# An antibody against a Borrelia DUF261 protein

The binder, an antibody Fv, covers a patch of a DUF261 domain-containing protein from Borrelia, where a loop near the start of the chain meets neighbouring helices. The surface mixes lysines and arginines with polar and aromatic side chains. Every structure and binding outcome here is computed, not measured.

Target: MSMFNQITRITQYNTKLNPNIRRLGGYYLSLLFYVNYFTKTIDFKVKNVNEYYYLFVKKGYLDKSSLPKSPCLILEYFGFIRPHYRYERVLNPVSENEFTIYEVYITSLDTVHHIARKGKLTLYDSRDMASRKIKSRNVSKRVFSYLSINAF

Starting binder: VH: EVQLVESGGGLVQPGGSLRLSCAASGFTISDYVMHWVRQAPGKGLEWVASIDNYYGDKSYADSVKGRFTISADTSKNTAYLQMNSLRAEDTAVYYCAREGDPEYDEDKYYYIQTGYWGQGTLVTVSS VL: DIQMTQSPSSLSASVGDRVTITCRASQSNDYDVAWYQQKPGKAPKLLIYSDDRLLSGVPSRFSGSRSGTDFTLTISSLQPEDFATYYCQQDDDLSWTFGQGTKVEIK

Backbone model:
Amino acid sequence: MSMFNQITRITQYNTKLNPNIRRLGGYYLSLLFYVNYFTKTIDFKVKNVNEYYYLFVKKGYLDKSSLPKSPCLILEYFGFIRPHYRYERVLNPVSENEFTIYEVYITSLDTVHHIARKGKLTLYDSRDMASRKIKSRNVSKRVFSYLSINAF
Amino acid sequence: EVQLVESGGGLVQPGGSLRLSCAASGFTISDYVMHWVRQAPGKGLEWVASIDNYYGDKSYADSVKGRFTISADTSKNTAYLQMNSLRAEDTAVYYCAREGDPEYDEDKYYYIQTGYWGQGTLVTVSS
Amino acid sequence: DIQMTQSPSSLSASVGDRVTITCRASQSNDYDVAWYQQKPGKAPKLLIYSDDRLLSGVPSRFSGSRSGTDFTLTISSLQPEDFATYYCQQDDDLSWTFGQGTKVEIK
């Protein structure tokens, strides 16, 4: 088994995660999933997910609740060149070279969550809503693109 | 001040049932992972069960799976261990414990497995 | 599940001695190891978490280390209050394993 892709085994239910990530970290974790996915060389264990959280809060890229305030600066930190994003309606198409983070609403918990998704295919869901039978509604999506990736 | 007080221990026949309580004060149990750990007379520590009260996830030692159920009542700020089909080898002092508060040191996050323990309650399973 | 094999099961030592207790995990992993002290009739007390970090208030004569699957608790100069039973513990998220314990007795 590859040593990379350990991020795909991390959920918000992991008790070793910082409580702020456990409770509201879907967007942050989805960004780290895409960092691993596109770099192929950078991976995340619970320990370094927590360490990067602290670093990025100090840098102002995350707030204390783990919400990304500067998601493209997080991507730049990991070697993405000229990353940017736009909001898009859920049903509008996206280009083959773009990646998306969906914003969803979980009525039963009265909370917003974020997942890594391509069309109807969920690539990574830190709440594992499918297996936990959690229903959600799509609200919007953030569509990211970038020029290139330097080696980290 | 954080306190944990176990109760409900006593003498029970093999095959019987017993419910242990862990009354918590000084914190809200819905925010914390709680544990049950037991110790047979003259023996070592044995983990029994854990509950993540925030998400409701539960985990059990193989020796108790299917017989014991960990739970919590947030309105009473109390964790429980329901013990069914009791056996002589379940005879032990049962402790409840809460996870420690996490620590940051030099920009590193550290998880602390326990921060607080009760004084224990004795369960004796004997005919 | 991970099994923790602790050794020795007991030892006798004098005040001032250096004491070393070892745990071995059944397989290699990155899970944290904790060390507990327990005195008769009392709940266990956490000493060391994250392999080698002392909980606040624990004397500096206690230290922990990891080398692969081997974990060591060391008491550099044994004191009268250190005669107790010591346990290592490792967890896999919500799934815990304790070592069998080491009783440290006065010689």

Binder residues are marked VH or VL and numbered sequentially along each chain; unmarked residues are the target's. Each design is compared with its parent, the best design so far.

## Around the charged patches

Q: VH Y54, in CDR-H2, rests against R23, and VL D30, in CDR-L1, forms a salt bridge with K45. What follows from VH Y54S with VL D30T?

A: The design is far less likely to bind, by the model. The serine finds no lasting contact, and the threonine only grazes K47. The pose shifts and, despite new contacts elsewhere, the salt bridges to R22 and R23 break. The missing ring and charge may both have steadied it.

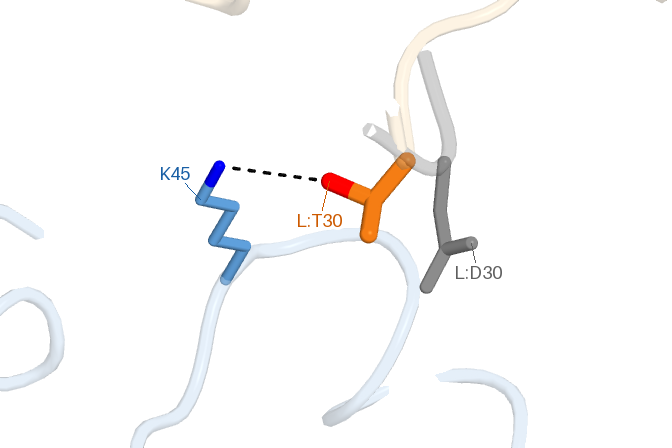
VL D30T near K45, with the old binder overlaid on the new pose; old side chains are gray, new ones orange and target residues blue. Each close-up shows one of several predicted models, with close polar atoms joined by dashes; the text counts only contacts that most of the models share.

Q: VH K108, in CDR-H3, brushes E51, while VL D91, in CDR-L3, pairs with K16. How does VH K108G with VL D91N fare?

A: Predicted binding becomes much less likely, and no reliable pose emerges. Asparagine lacks the charge that complements K16, a plausible cause, though the glycine could also loosen CDR-H3.

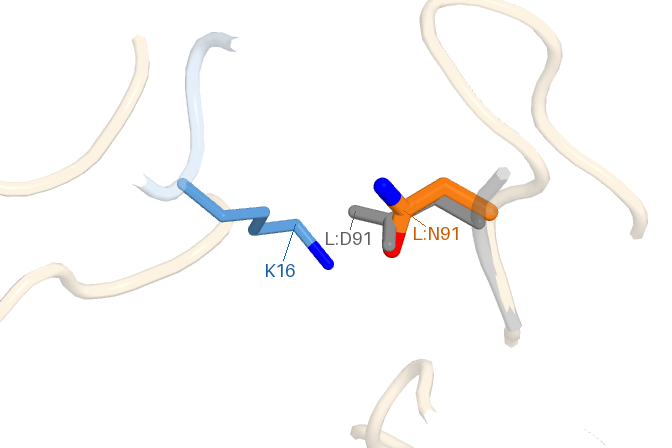
VL D91N near K16, overlaid on the parent's pose.

Q: VH D57 forms a salt bridge with R132, and VH Y109 lies against N18 and N50. What about VH D57L with VH Y109S?

A: The model finds this design far less likely to bind and cannot place it with confidence. A charge pair and a broad packing surface go together, so either loss could be responsible.

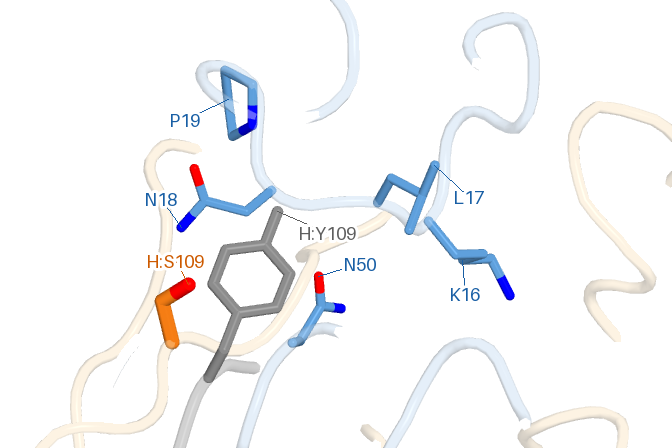
VH Y109S amid K16, L17, N18, P19 and N50, overlaid on the parent's pose.

## CDR-H3 and CDR-L3

Q: VH D107 pairs with K58, and VL D93 hydrogen-bonds to the side chain and backbone of T15. What do VH D107G and VL D93N do?

A: They make binding more likely, by the model, and this design becomes the parent. Asparagine keeps the bonds to T15, which apparently need no charge. Glycine gives up the salt bridge and skims E51 and Y54, while VH Y104 gains a hydrogen bond to the N50 backbone. A more flexible CDR-H3 may settle better, but neither swap is tested alone.

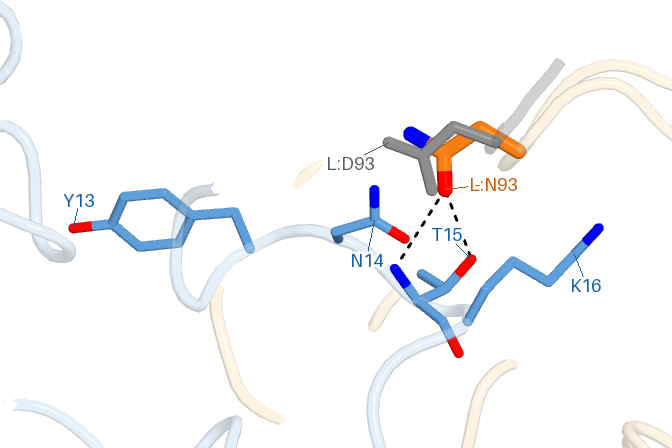
VL D93N beside Y13, N14, T15 and K16.

Q: VH Y104 hydrogen-bonds to N18 and the N50 backbone and leans on Y54; VL L94 sits against T15. What comes of VH Y104N with VL L94M?

A: The predicted chance of binding falls. Methionine still covers T15 and asparagine still meets Y54, but the tyrosine's hydrogen bonds vanish, as does the salt bridge from VL D91 to K16. Asparagine is probably too short to span the site.

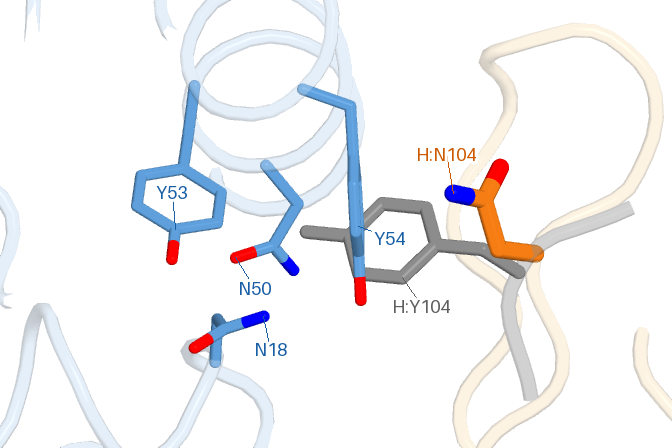
VH Y104N with N18, N50, Y53 and Y54.

Q: What if VH Y104D replaces that same tyrosine, while VH Y54L replaces the ring against R23?

A: This pair is less likely to bind, by the model. Leucine packs against R22 and R23, but aspartate makes no stable contact, and the K16 salt bridge is lost again. Shortening VH 104 seems the likelier cause.

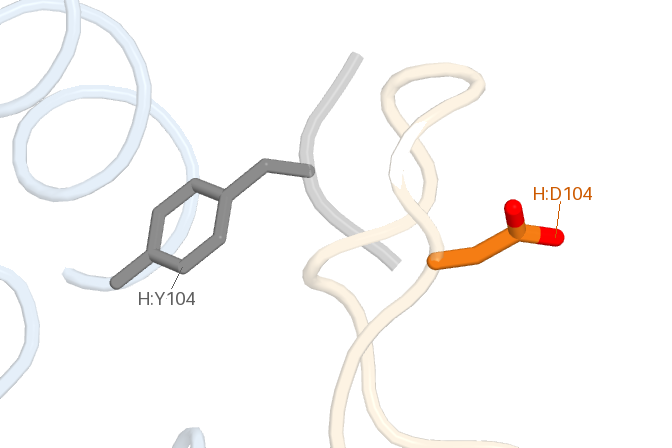
VH Y104D, with the old binder overlaid on the new pose and no target residue near enough to draw.

Q: VH Y104F keeps the ring on Y54 but drops the hydroxyl, and VL L94D puts a charge where leucine meets T15. What is the result?

A: Binding is predicted to be far less likely, with no dependable pose. Phenylalanine cannot make side-chain hydrogen bonds, and aspartate is costly to bury; either might explain the drop.

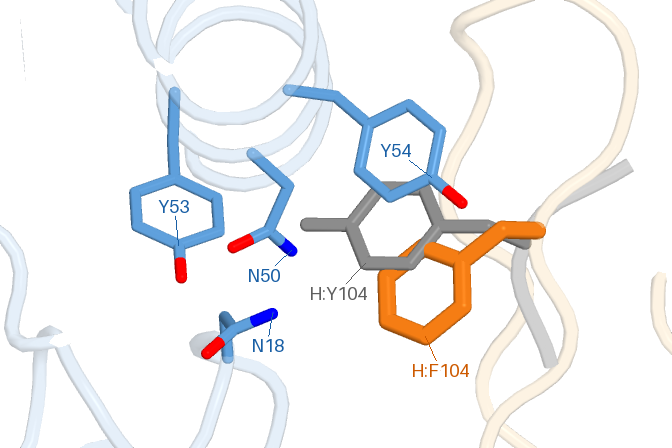
VH Y104F with N18, N50, Y53 and Y54.

## The arginine face

Q: VH D31, in CDR-H1, holds R23 through a salt bridge and a backbone hydrogen bond. VH Y55 packs against Q12, Y13 and R22 and bonds to the R22 backbone. How do VH D31Y and VH Y55R perform?

A: By the model, the design is much less likely to bind, and its placement is uncertain. Removing an acid and adding a positive charge probably both suit this arginine cluster poorly.

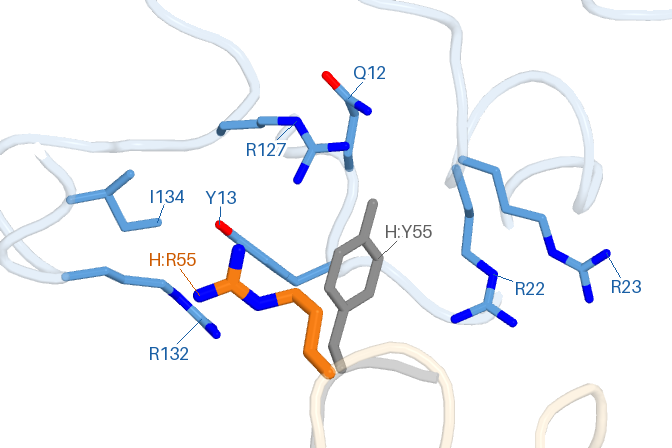
VH Y55R near Q12, Y13, R22, R23, R127 and R132, overlaid on the parent's pose.

Q: VH D57 pairs with R132, and VH G107 skims E51 and Y54. What happens with VH D57N and VH G107A?

A: The modelled likelihood of binding drops sharply, leaving no trustworthy pose. Asparagine keeps aspartate's shape, so the charge may matter, though alanine could also restrict CDR-H3.

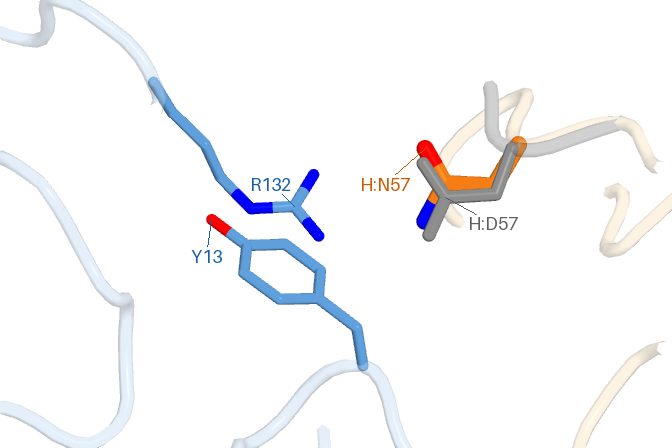
VH D57N near Y13 and R132.

Q: VH D52 forms a salt bridge with R22, which VH Y55 also contacts. Where do VH D52S and VH Y55K lead?

A: They lead to a design far less likely to bind, by the model, with no settled pose. R22 loses its acidic partner and gains a lysine neighbour that plausibly repels it.

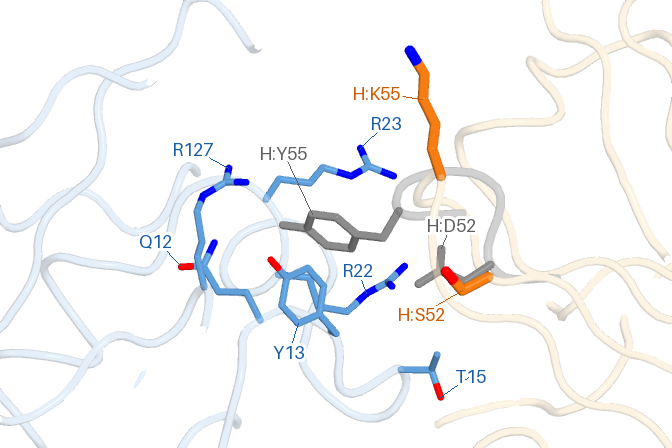
VH D52S and VH Y55K near Y13, T15, R22 and R23, overlaid on the parent's pose.

## Around K16 and N50

Q: VH G107 lightly meets E51 and Y54, and VH Y109 covers N18 and N50. What is the effect of VH G107H with VH Y109A?

A: The model rates binding much less likely. Histidine makes only the same faint contacts, alanine hardly reaches N50, and VH Y104 loses its bond to the N50 backbone. As with serine at VH 109, a small side chain probably leaves this surface uncovered.

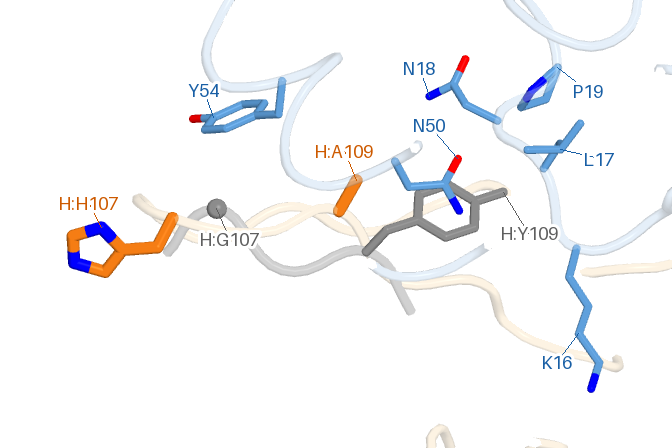
VH Y109A and VH G107H near L17, N18, N50 and Y54.

Q: VH I29, in CDR-H1, has no lasting target contact, and VL N93 hydrogen-bonds to T15. What do VH I29L and VL N93G bring?

A: This design is more likely to bind, by the model, and takes over as parent. Leucine stays off the target, glycine only brushes T15 and K16, and VH Y104 now also packs against Y53. The T15 hydrogen bonds appear dispensable, but the contacts do not clearly explain the gain.

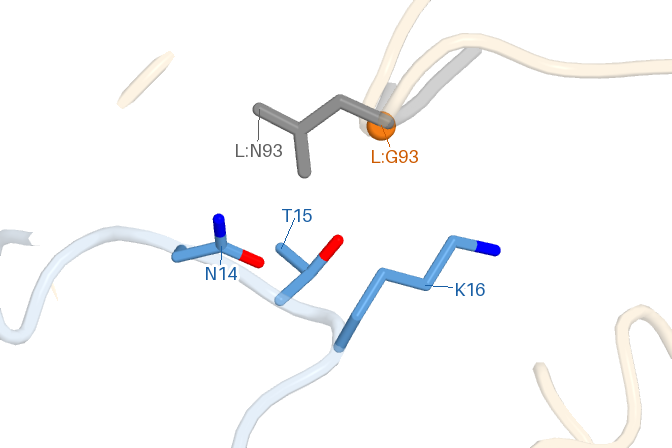
VL N93G beside N14, T15 and K16.

Q: In CDR-H3, VH E99 makes no regular target contact, while VH Y111 lies against K16. How does VH E99D with VH Y111H compare?

A: Binding becomes less likely in the prediction. Aspartate remains out of contact and histidine still meets K16, but VH Y104 leaves Y53, VH Y109 leaves L17, and VH D31 loses its backbone bond to R23. Either swap might subtly reshape the loop.

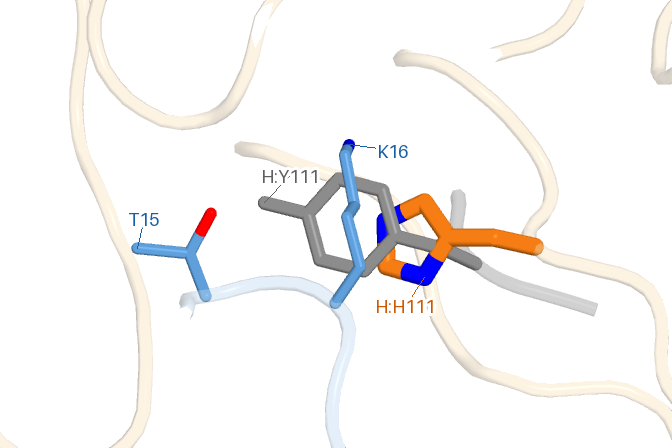
VH Y111H near T15 and K16.

Q: VH K108 grazes E51, and VL Y31, in CDR-L1, has no stable target contact. What changes with VH K108R and VL Y31D?

A: The design is about as likely to bind, by the model, so the parent stays. Arginine also just grazes E51. The new aspartate pairs with K16 and VL D30 regains its bridge to K45, while VH Y109 slips off L17. K16 already has an acidic partner, so another may add little.

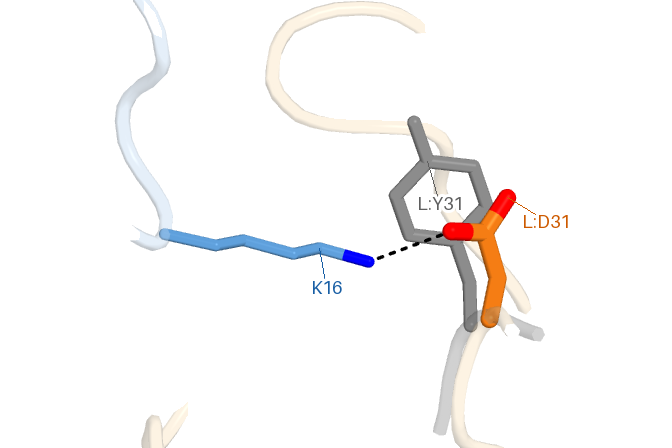
VL Y31D beside K16.

## The whole interface

The best design carries VH I29L, VH D107G and VL D93G, the last reached by way of asparagine. It is predicted to be far more likely to bind than the starting binder, with a confidently modelled interface.

Final binder: VH: EVQLVESGGGLVQPGGSLRLSCAASGFTLSDYVMHWVRQAPGKGLEWVASIDNYYGDKSYADSVKGRFTISADTSKNTAYLQMNSLRAEDTAVYYCAREGDPEYDEGKYYYIQTGYWGQGTLVTVSS VL: DIQMTQSPSSLSASVGDRVTITCRASQSNDYDVAWYQQKPGKAPKLLIYSDDRLLSGVPSRFSGSRSGTDFTLTISSLQPEDFATYYCQQDDGLSWTFGQGTKVEIK

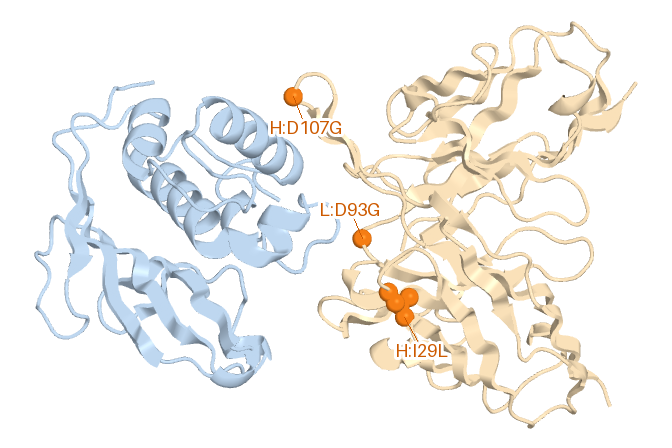
The final complex, with the target pale blue, the binder pale orange and side chains that differ from the start as orange spheres.

Because the swaps come in pairs, each position's role is an inference. The predictions favor acids facing the target's positive charges: VH D31 at R23, VH D52 at R22, VH D57 at R132 and VL D91 at K16. They favor tyrosines for coverage: VH Y54 on R23, VH Y55 on Q12, Y13 and R22, VH Y109 on L17, N18 and N50, and VH Y111 on K16. VH Y104 both packs against Y53 and Y54 and hydrogen-bonds to N18 and N50. Nonpolar VH V33 and VL L94 cover T15, while glycine suits VH 107 and VL 93.

The predictions argue against neutralizing those acids, shrinking those tyrosines or placing a positive charge at VH 55. A salt bridge alone does not guarantee a better predicted binder: the one to K58 is expendable, and an extra one to K16 comes with no net gain.